# Side-chain replacements in a nanobody directed at a Curtobacterium HEPN domain protein

The target, a HEPN domain-containing protein from Curtobacterium, has the sequence MYVESTSHADWKAAGANAVLGGIAASDAICGALLGHHHLGEDHAAARRLLDQACAPDTRPGQHFKRLTDEKTHFQYSSSRVTQEKTRTLVTALERLVSTLHDRI

The starting nanobody has the sequence QVQLQESGGGLVQPGGSLRLSCTASESMSNIHLVGWYRQISGKERELVARIFILSGRTDYSDSVKGRFTITRDNTKNTVYLQMNSLKRGDTAVYYCNALDLVNGRFEKIWGQGTQVTVSS

A model of the two together, with the target as the first chain:
């Protein structure tokens, strides 16, 4: 579950965990700054709330979109992923987690 | 809930070294970030170092760069802070902190702290 591994299984696990962590981080940021978070699976609506929470900074929302766009691909058992795409997702997660960590 | 236990603090002379340990009570598989903080007497708690578990990427405060190293050992559920070239200004209570993903929510977990005293 480490992005710098040479294992495709590790890349897939790291990317899937990054997506789940990113959703949780967005919810936590919204909770801390707005007192609530988006309920449900509409990722576009969740991003709008995150953009509202972080306004005028839209970078957290951009990181969230990068993660949620890849959710199905990284979770589907037969799909193939690359280390480079996985690094992109883990970096986006780290940006969101840093935003959460800095704000709380 | 995961619990964190710090150890490795103590009394050391300036220029000396200590290694702090932060051991999680269970697997770190859902922990995304582990940080070491310190509280110098009369000051607010400040970040010293952190490690992102999925990538292994690390960040350090300017005051400790080049002297302190944060590492992890997933086989022991432990994160270490190697502290070299210690200075009197490093005297503080050191806390580890984890950001744990539980049922889709992040929970922030603190250890109880370990004292580091740098004195001749």
């Amino acid at each position: 579950m480490y992005v710098e591994s040479t294992s495709h299984a590790d890349w897939k696990a790291a990317g899937a965990n990054a997506v789940l962590g990113g959703i949780a981080a967005s919810d936590a940021i919204c909770g801390a700054l707005l007192g609530h978070h988006h309920l449900g699976e509409d990722h576009a609506a969740a991003r709008r709330l995150l953009d509202q929470a972080c306004a005028p900074d839209t970078r957290p929302g951009q990181h969230f979109k990068r993660l949620t766009d890849e959710k199905t691909h990284f979770q589907y058992s037969s799909s193939r992923v690359t280390q480079e795409k996985t690094r992109t997702l883990v970096t986006a997660l780290e940006r969101l987690v840093s935003t959460l960590h800095d704000r709380i | 809930q995961v619990q964190l236990q710090e150890s490795g603090g103590g009394l050391v002379q300036p220029g000396g070294s200590l290694r702090l340990s932060c051991t999680a009570s269970e697997s770190m598989s859902n922990i995304h970030l582990v940080g070491w903080y310190r509280q110098i007497s009369g000051k607010e708690r400040e970040l010293v170092a952190r490690i992102f578990i999925l990538s292994g990427r690390t960040d350090y405060s300017d005051s400790v760069k080049g002297r302190f190293t944060i590492t992890r050992d997933n086989t022991k559920n432990t994160v270490y802070l190697q502290m070299n070239s210690l200075k009197r200004g490093d005297t503080a209570v050191y806390y580890c902190n984890a950001l744990d993903l539980v049922n889709g929510r992040f929970e922030k977990i603190w250890g109880q702290g370990t004292q580091v005293t740098v004195s001749s």

The site comprises two helical stretches of the target, one bearing A14, N17, A18, G21, A24, A25 and A28, the other V90, L93, E94, V97, S98, L100 and H101, together with loop residues M1 and I104. Both chains are numbered sequentially, without an antibody numbering scheme. All structures and changes in binding described here are computed, and none is measured experimentally.

At the start, the binder's CDR2 lies against target M1, N17, A18 and E94, while its CDR3 reaches target G21, A24, A25, V97 and L100. Binder L33, Y37 and R50 meet target H101. Each variant is made from, and compared with, the best design so far.

1. The CDR2 replacement L54S is predicted to impair binding. Leucine packs against target M1, N17 and A18 and forms a backbone hydrogen bond with V3, whereas serine only grazes the surface. A small polar side chain probably leaves this largely nonpolar patch uncovered.

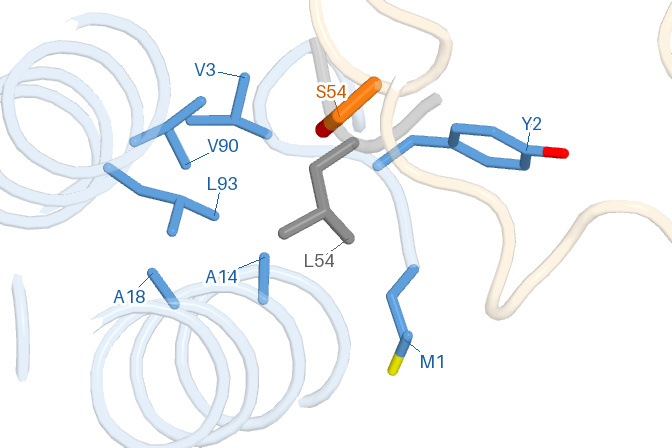
L54S near target M1, V3 and A18, with the old side chain gray, the new one orange and target residues blue. In every panel, a dashed line is a polar contact in that particular model; the description keeps to bonds found in a majority of the models.

2. With L54F in CDR2 and R105P in CDR3, predicted binding is much weaker. Phenylalanine keeps only the packing on target N17, and proline makes no stable contact where arginine had little. Binder F106 also moves from target G21 and A25 toward A28. Proline may distort CDR3, but the two effects cannot be separated.

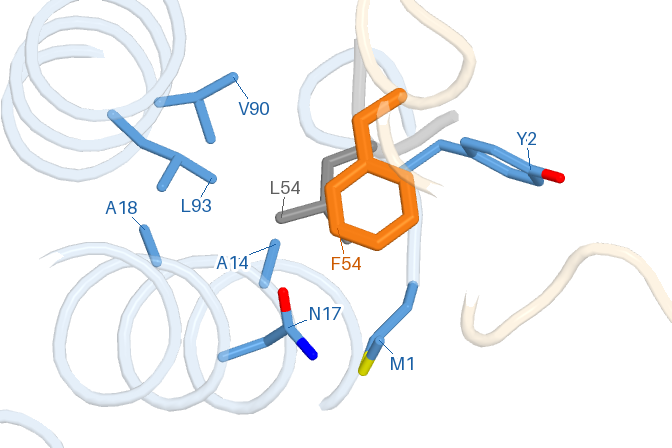
L54F with target M1, N17, A18 and L93.

3. Combining H32R in CDR1 with E107T in CDR3 is predicted to improve binding. The longer arginine hydrogen-bonds to target N17, which histidine only brushes, while neither residue at 107 holds a contact. Binder Y37, N97 and L99 gain contacts with target H101, although R50 loses its salt bridge to target D102. The new bonds may contribute, but neither replacement is tested alone. Both are carried forward.

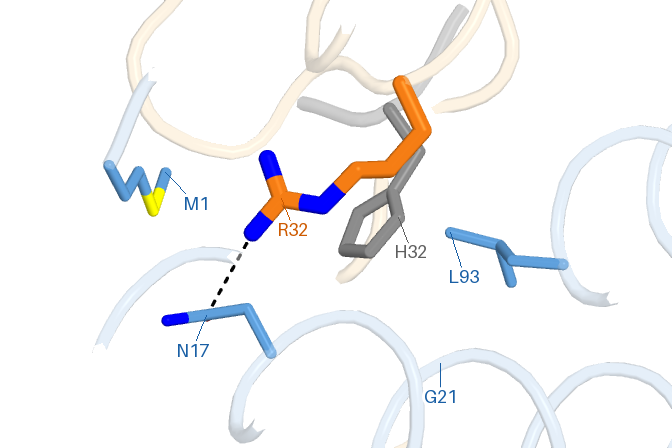
H32R beside target N17, G21 and L93.

4. After I53M in CDR2 and F106A in CDR3, predicted binding is stronger. Position 53 has little contact before and none that persists after. Alanine retains target L100 but gives up phenylalanine's packing on A24, A25 and V97. The pose shifts: binder F52, L54 and R57 gain packing on target V97, L93 and E94, respectively, while R32 releases target N17 and Y37 releases H101. Removing the ring may let the nanobody settle differently, though I53M could also matter. This pair is retained too.

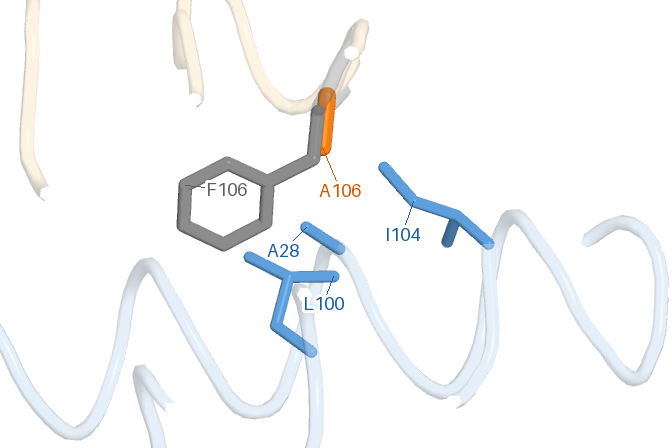
F106A with target A28, L100 and I104, the old binder superposed on the new pose.

5. L54F, now made alone, is predicted to improve binding. In this pose leucine packs only on target L93, whereas phenylalanine spans A14, N17, A18, V90 and L93. The broad ring appears to bridge the two helical stretches, where small alanines leave it room. The contrast with variant 2 may reflect the altered pose or the absence of R105P. F54 joins the best design so far.

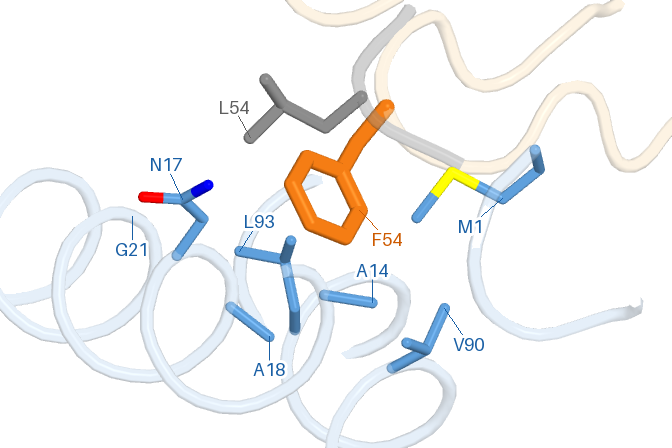
L54F among target A14, N17, A18, V90 and L93.

6. The pair F54M and K108I is predicted to impair binding greatly. Methionine keeps only target A14 and V90. At CDR3 position 108, isoleucine still packs on target I104 but cannot reproduce lysine's hydrogen bonds to the backbone of H101 and I104. The pose shifts, and renewed contacts of binder Y37 and R50 with target H101 and D102 apparently do not compensate.

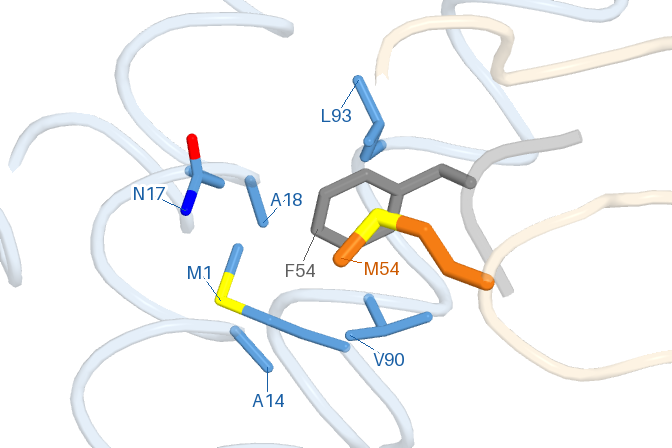
F54M with target A14, N17, V90 and L93.

7. When F52N and F54P are made together in CDR2, predicted binding is far weaker. No reliable pose emerges, so the new contacts are unknown. The variant removes both the ring lying on target E94 and V97 and the ring bridging the helices, and proline may also strain the loop.

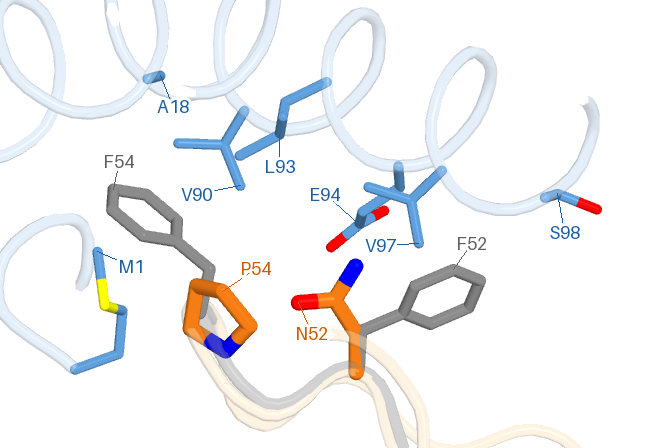
F52N and F54P near target L93, E94 and V97, superposed on the earlier pose.

8. F52L with R57H, again in CDR2, leaves predicted binding much weaker. Leucine still packs on target E94 and V97, and histidine on E94, but arginine's salt bridge to E94 disappears. Histidine is shorter and mostly uncharged, making the lost charge pair a plausible cause, although the smaller side chain at 52 may contribute.

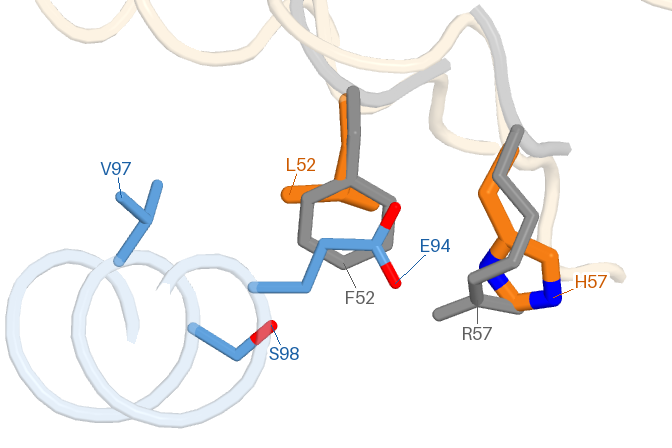
F52L and R57H beside target E94, V97 and S98.

9. The CDR3 replacements L99M and A106V are predicted to impair binding severely. Methionine keeps target L100 and H101 but trades I104 for V97, while valine adds I104 to alanine's contact with L100. Binder R50 loses its hydrogen bond to target S98. These modest changes do not clearly explain so large an effect.

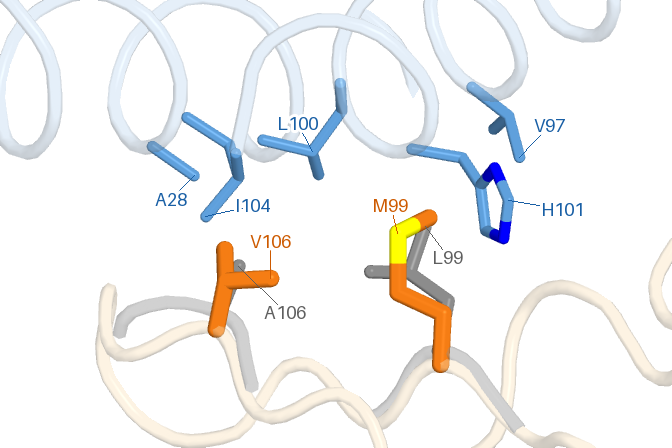
L99M and A106V with target V97, L100, H101 and I104.

10. With L33R in CDR1 and L99A in CDR3, predicted binding is far weaker, and the nanobody cannot be placed with confidence. The original leucines together cover target V97, L100, H101 and I104. Introducing a charge at one position and shortening the other probably disrupts this mostly hydrophobic contact.

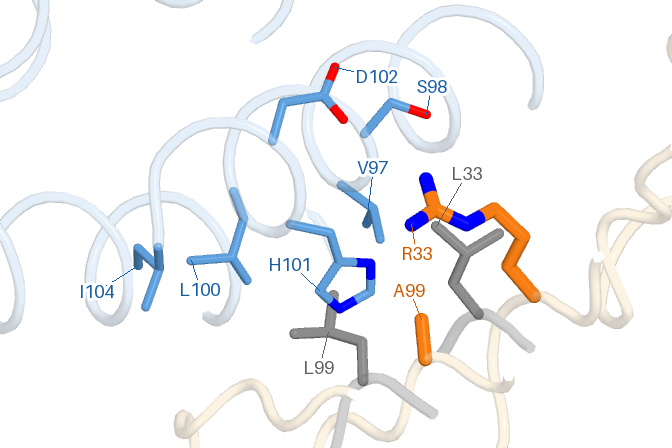
L33R and L99A near target V97, L100, H101 and I104.

11. L33F together with F52Y is predicted to impair binding markedly. The partners are unchanged: position 33 packs on target V97 and H101, and position 52 on E94 and V97. Binder L101 moves from target A28 to A25 and L100. Two larger side chains may crowd target V97, but the contacts alone do not account for the result.

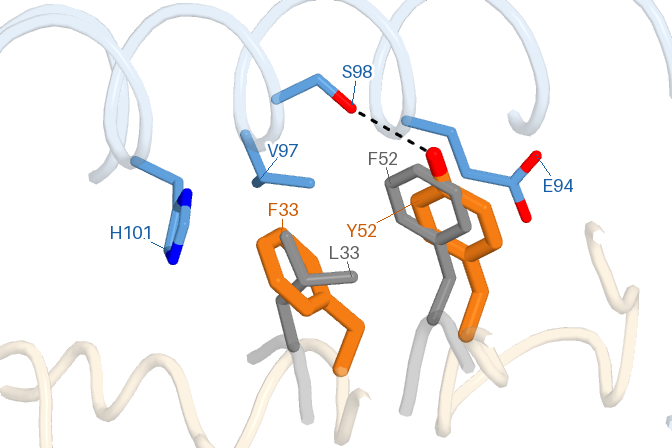
L33F and F52Y around target E94, V97 and H101.

12. For L33N with F54I, predicted binding is much weaker. Asparagine hydrogen-bonds to target H101 but gives up leucine's packing there and on V97. Isoleucine reaches only target M1 and L93, and binder R50 loses its bond to target S98. One new polar contact seems a poor exchange for the nonpolar coverage lost at both positions.

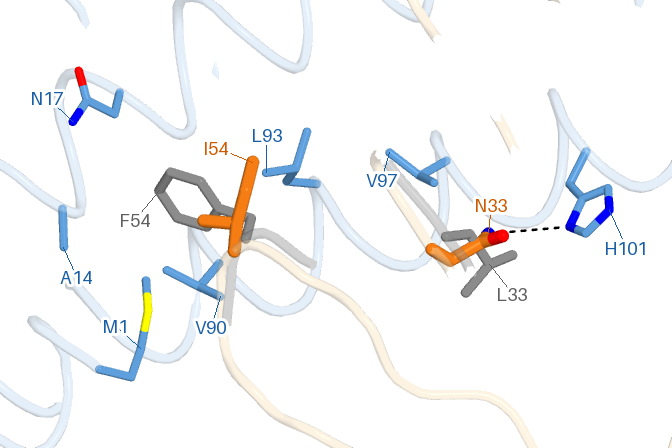
L33N and F54I with target M1, L93, V97 and H101.

13. Tyrosines at two positions, F52Y and K108Y, are predicted to impair binding greatly. No dependable pose is obtained. The first adds a hydroxyl to the ring against target E94 and V97, and the second removes the flexible amine-bearing chain that binds the target backbone at H101 and I104. Either could be responsible.

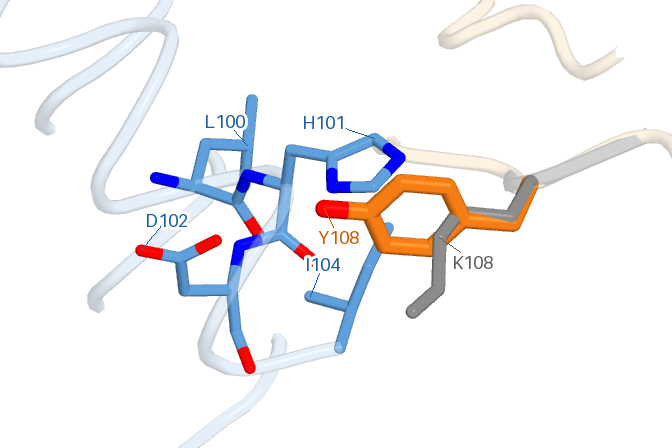
K108Y near target H101, D102 and I104, superposed on the earlier pose.

14. Pairing R57Y with A106V makes predicted binding far weaker and leaves the pose uncertain. Tyrosine cannot supply arginine's salt bridge to target E94, and valine adds branching beside target L100. These replacements echo variants 8 and 9, but again neither is isolated.

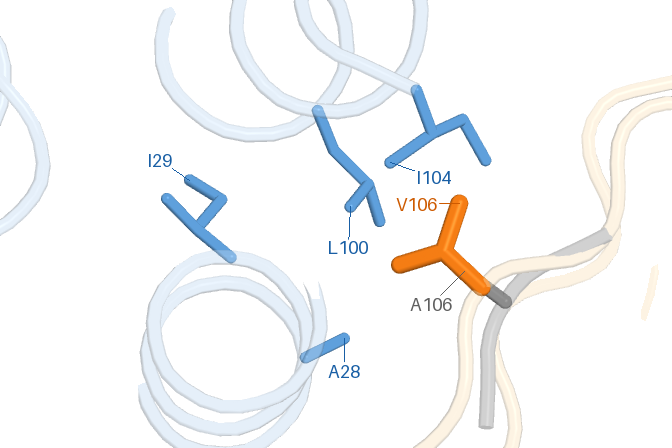
A106V near target A28, L100 and I104, superposed on the earlier pose.

15. F54W with K108Y is predicted to impair binding severely, with no trustworthy placement of the nanobody. Tryptophan may be too large for the space around target A18, V90 and L93. However, the loss of lysine's bonds to the target backbone could suffice, so tryptophan's own effect remains unresolved.

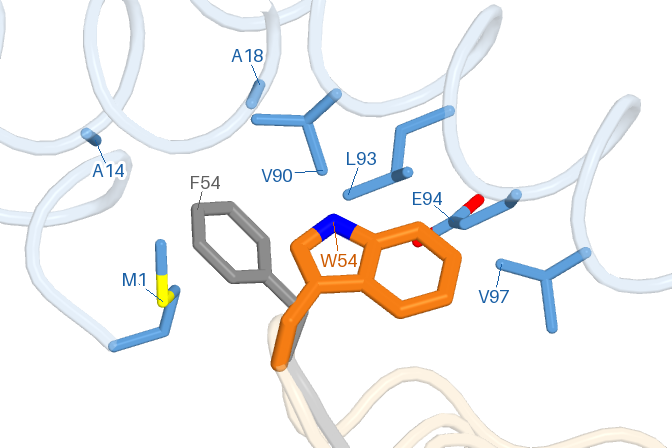
F54W near target A18, V90 and L93, superposed on the earlier pose.

16. With G104M and K108G in CDR3, predicted binding is much weaker. The pose again cannot be defined. Binder G104 only skims target A28, so methionine may lack room or alter the loop's shape, while glycine at 108 removes the side chain that engages target H101 and I104.

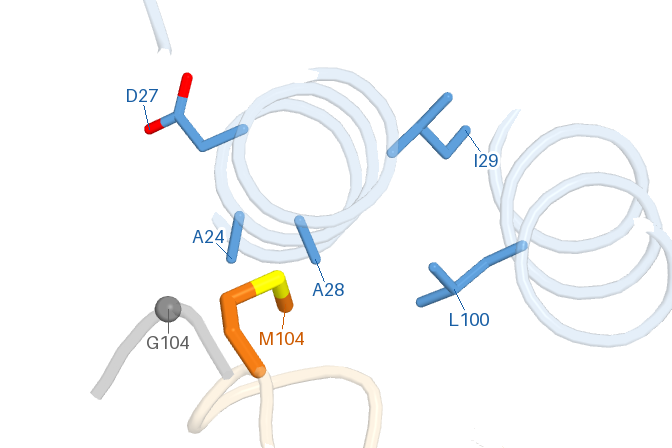
G104M near target A24, D27 and A28, superposed on the earlier pose.

17. The single replacement F54I is predicted to impair binding. Isoleucine keeps target L93 and gains a backbone hydrogen bond with M1, but loses the ring's packing on A14, N17, A18 and V90. Binder L101 also leaves target A28. Hydrophobicity alone thus seems insufficient at position 54, where breadth matters too.

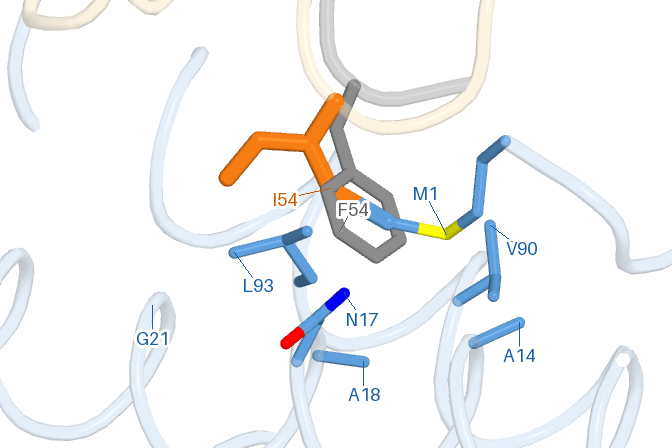
F54I among target M1, A14, A18, V90 and L93.

The best design overall is variant 5, which carries H32R, I53M, L54F, F106A and E107T. Its interface is modelled with confidence, and its predicted binding is much stronger than that of the starting nanobody. Its sequence is QVQLQESGGGLVQPGGSLRLSCTASESMSNIRLVGWYRQISGKERELVARIFMFSGRTDYSDSVKGRFTITRDNTKNTVYLQMNSLKRGDTAVYYCNALDLVNGRATKIWGQGTQVTVSS

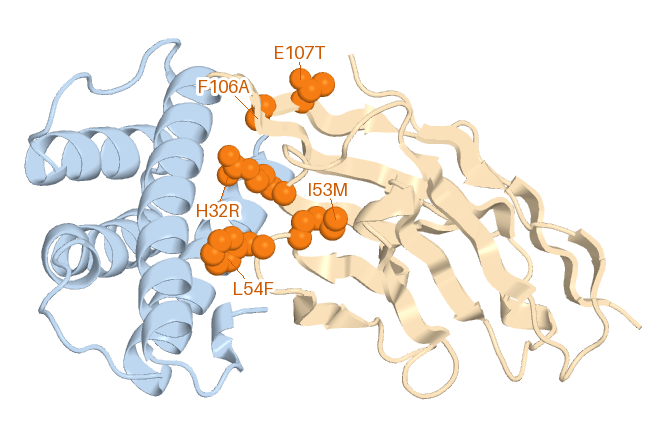
The final complex, with the target pale blue, the binder pale orange and side chains that differ from the start shown as orange spheres.

The predictions favor a binder that covers the nonpolar faces of both helical stretches and adds polar contacts at their edges. The clearest preference is for phenylalanine at binder position 54, spanning target A14, N17, A18, V90 and L93. It outperforms leucine and isoleucine in the final pose, and serine fares worse than leucine in the starting one.

The remaining preferences rest on paired replacements and are less certain. They favor leucines at 33 and 99 and phenylalanine at 52, covering the target from E94 to I104, and a small alanine at 106 against target L100. They also favor arginine at 57 for the salt bridge to target E94, and lysine at 108 for the target backbone at H101 and I104. Binder R32, R50, S55, N97 and L101 complete the modelled interface. On this evidence, a design should avoid polar or charged substitutes for the packing residues, extra bulk at 33, 52 or 106, proline in the contacting loops, and loss of the long basic side chains at 57 and 108.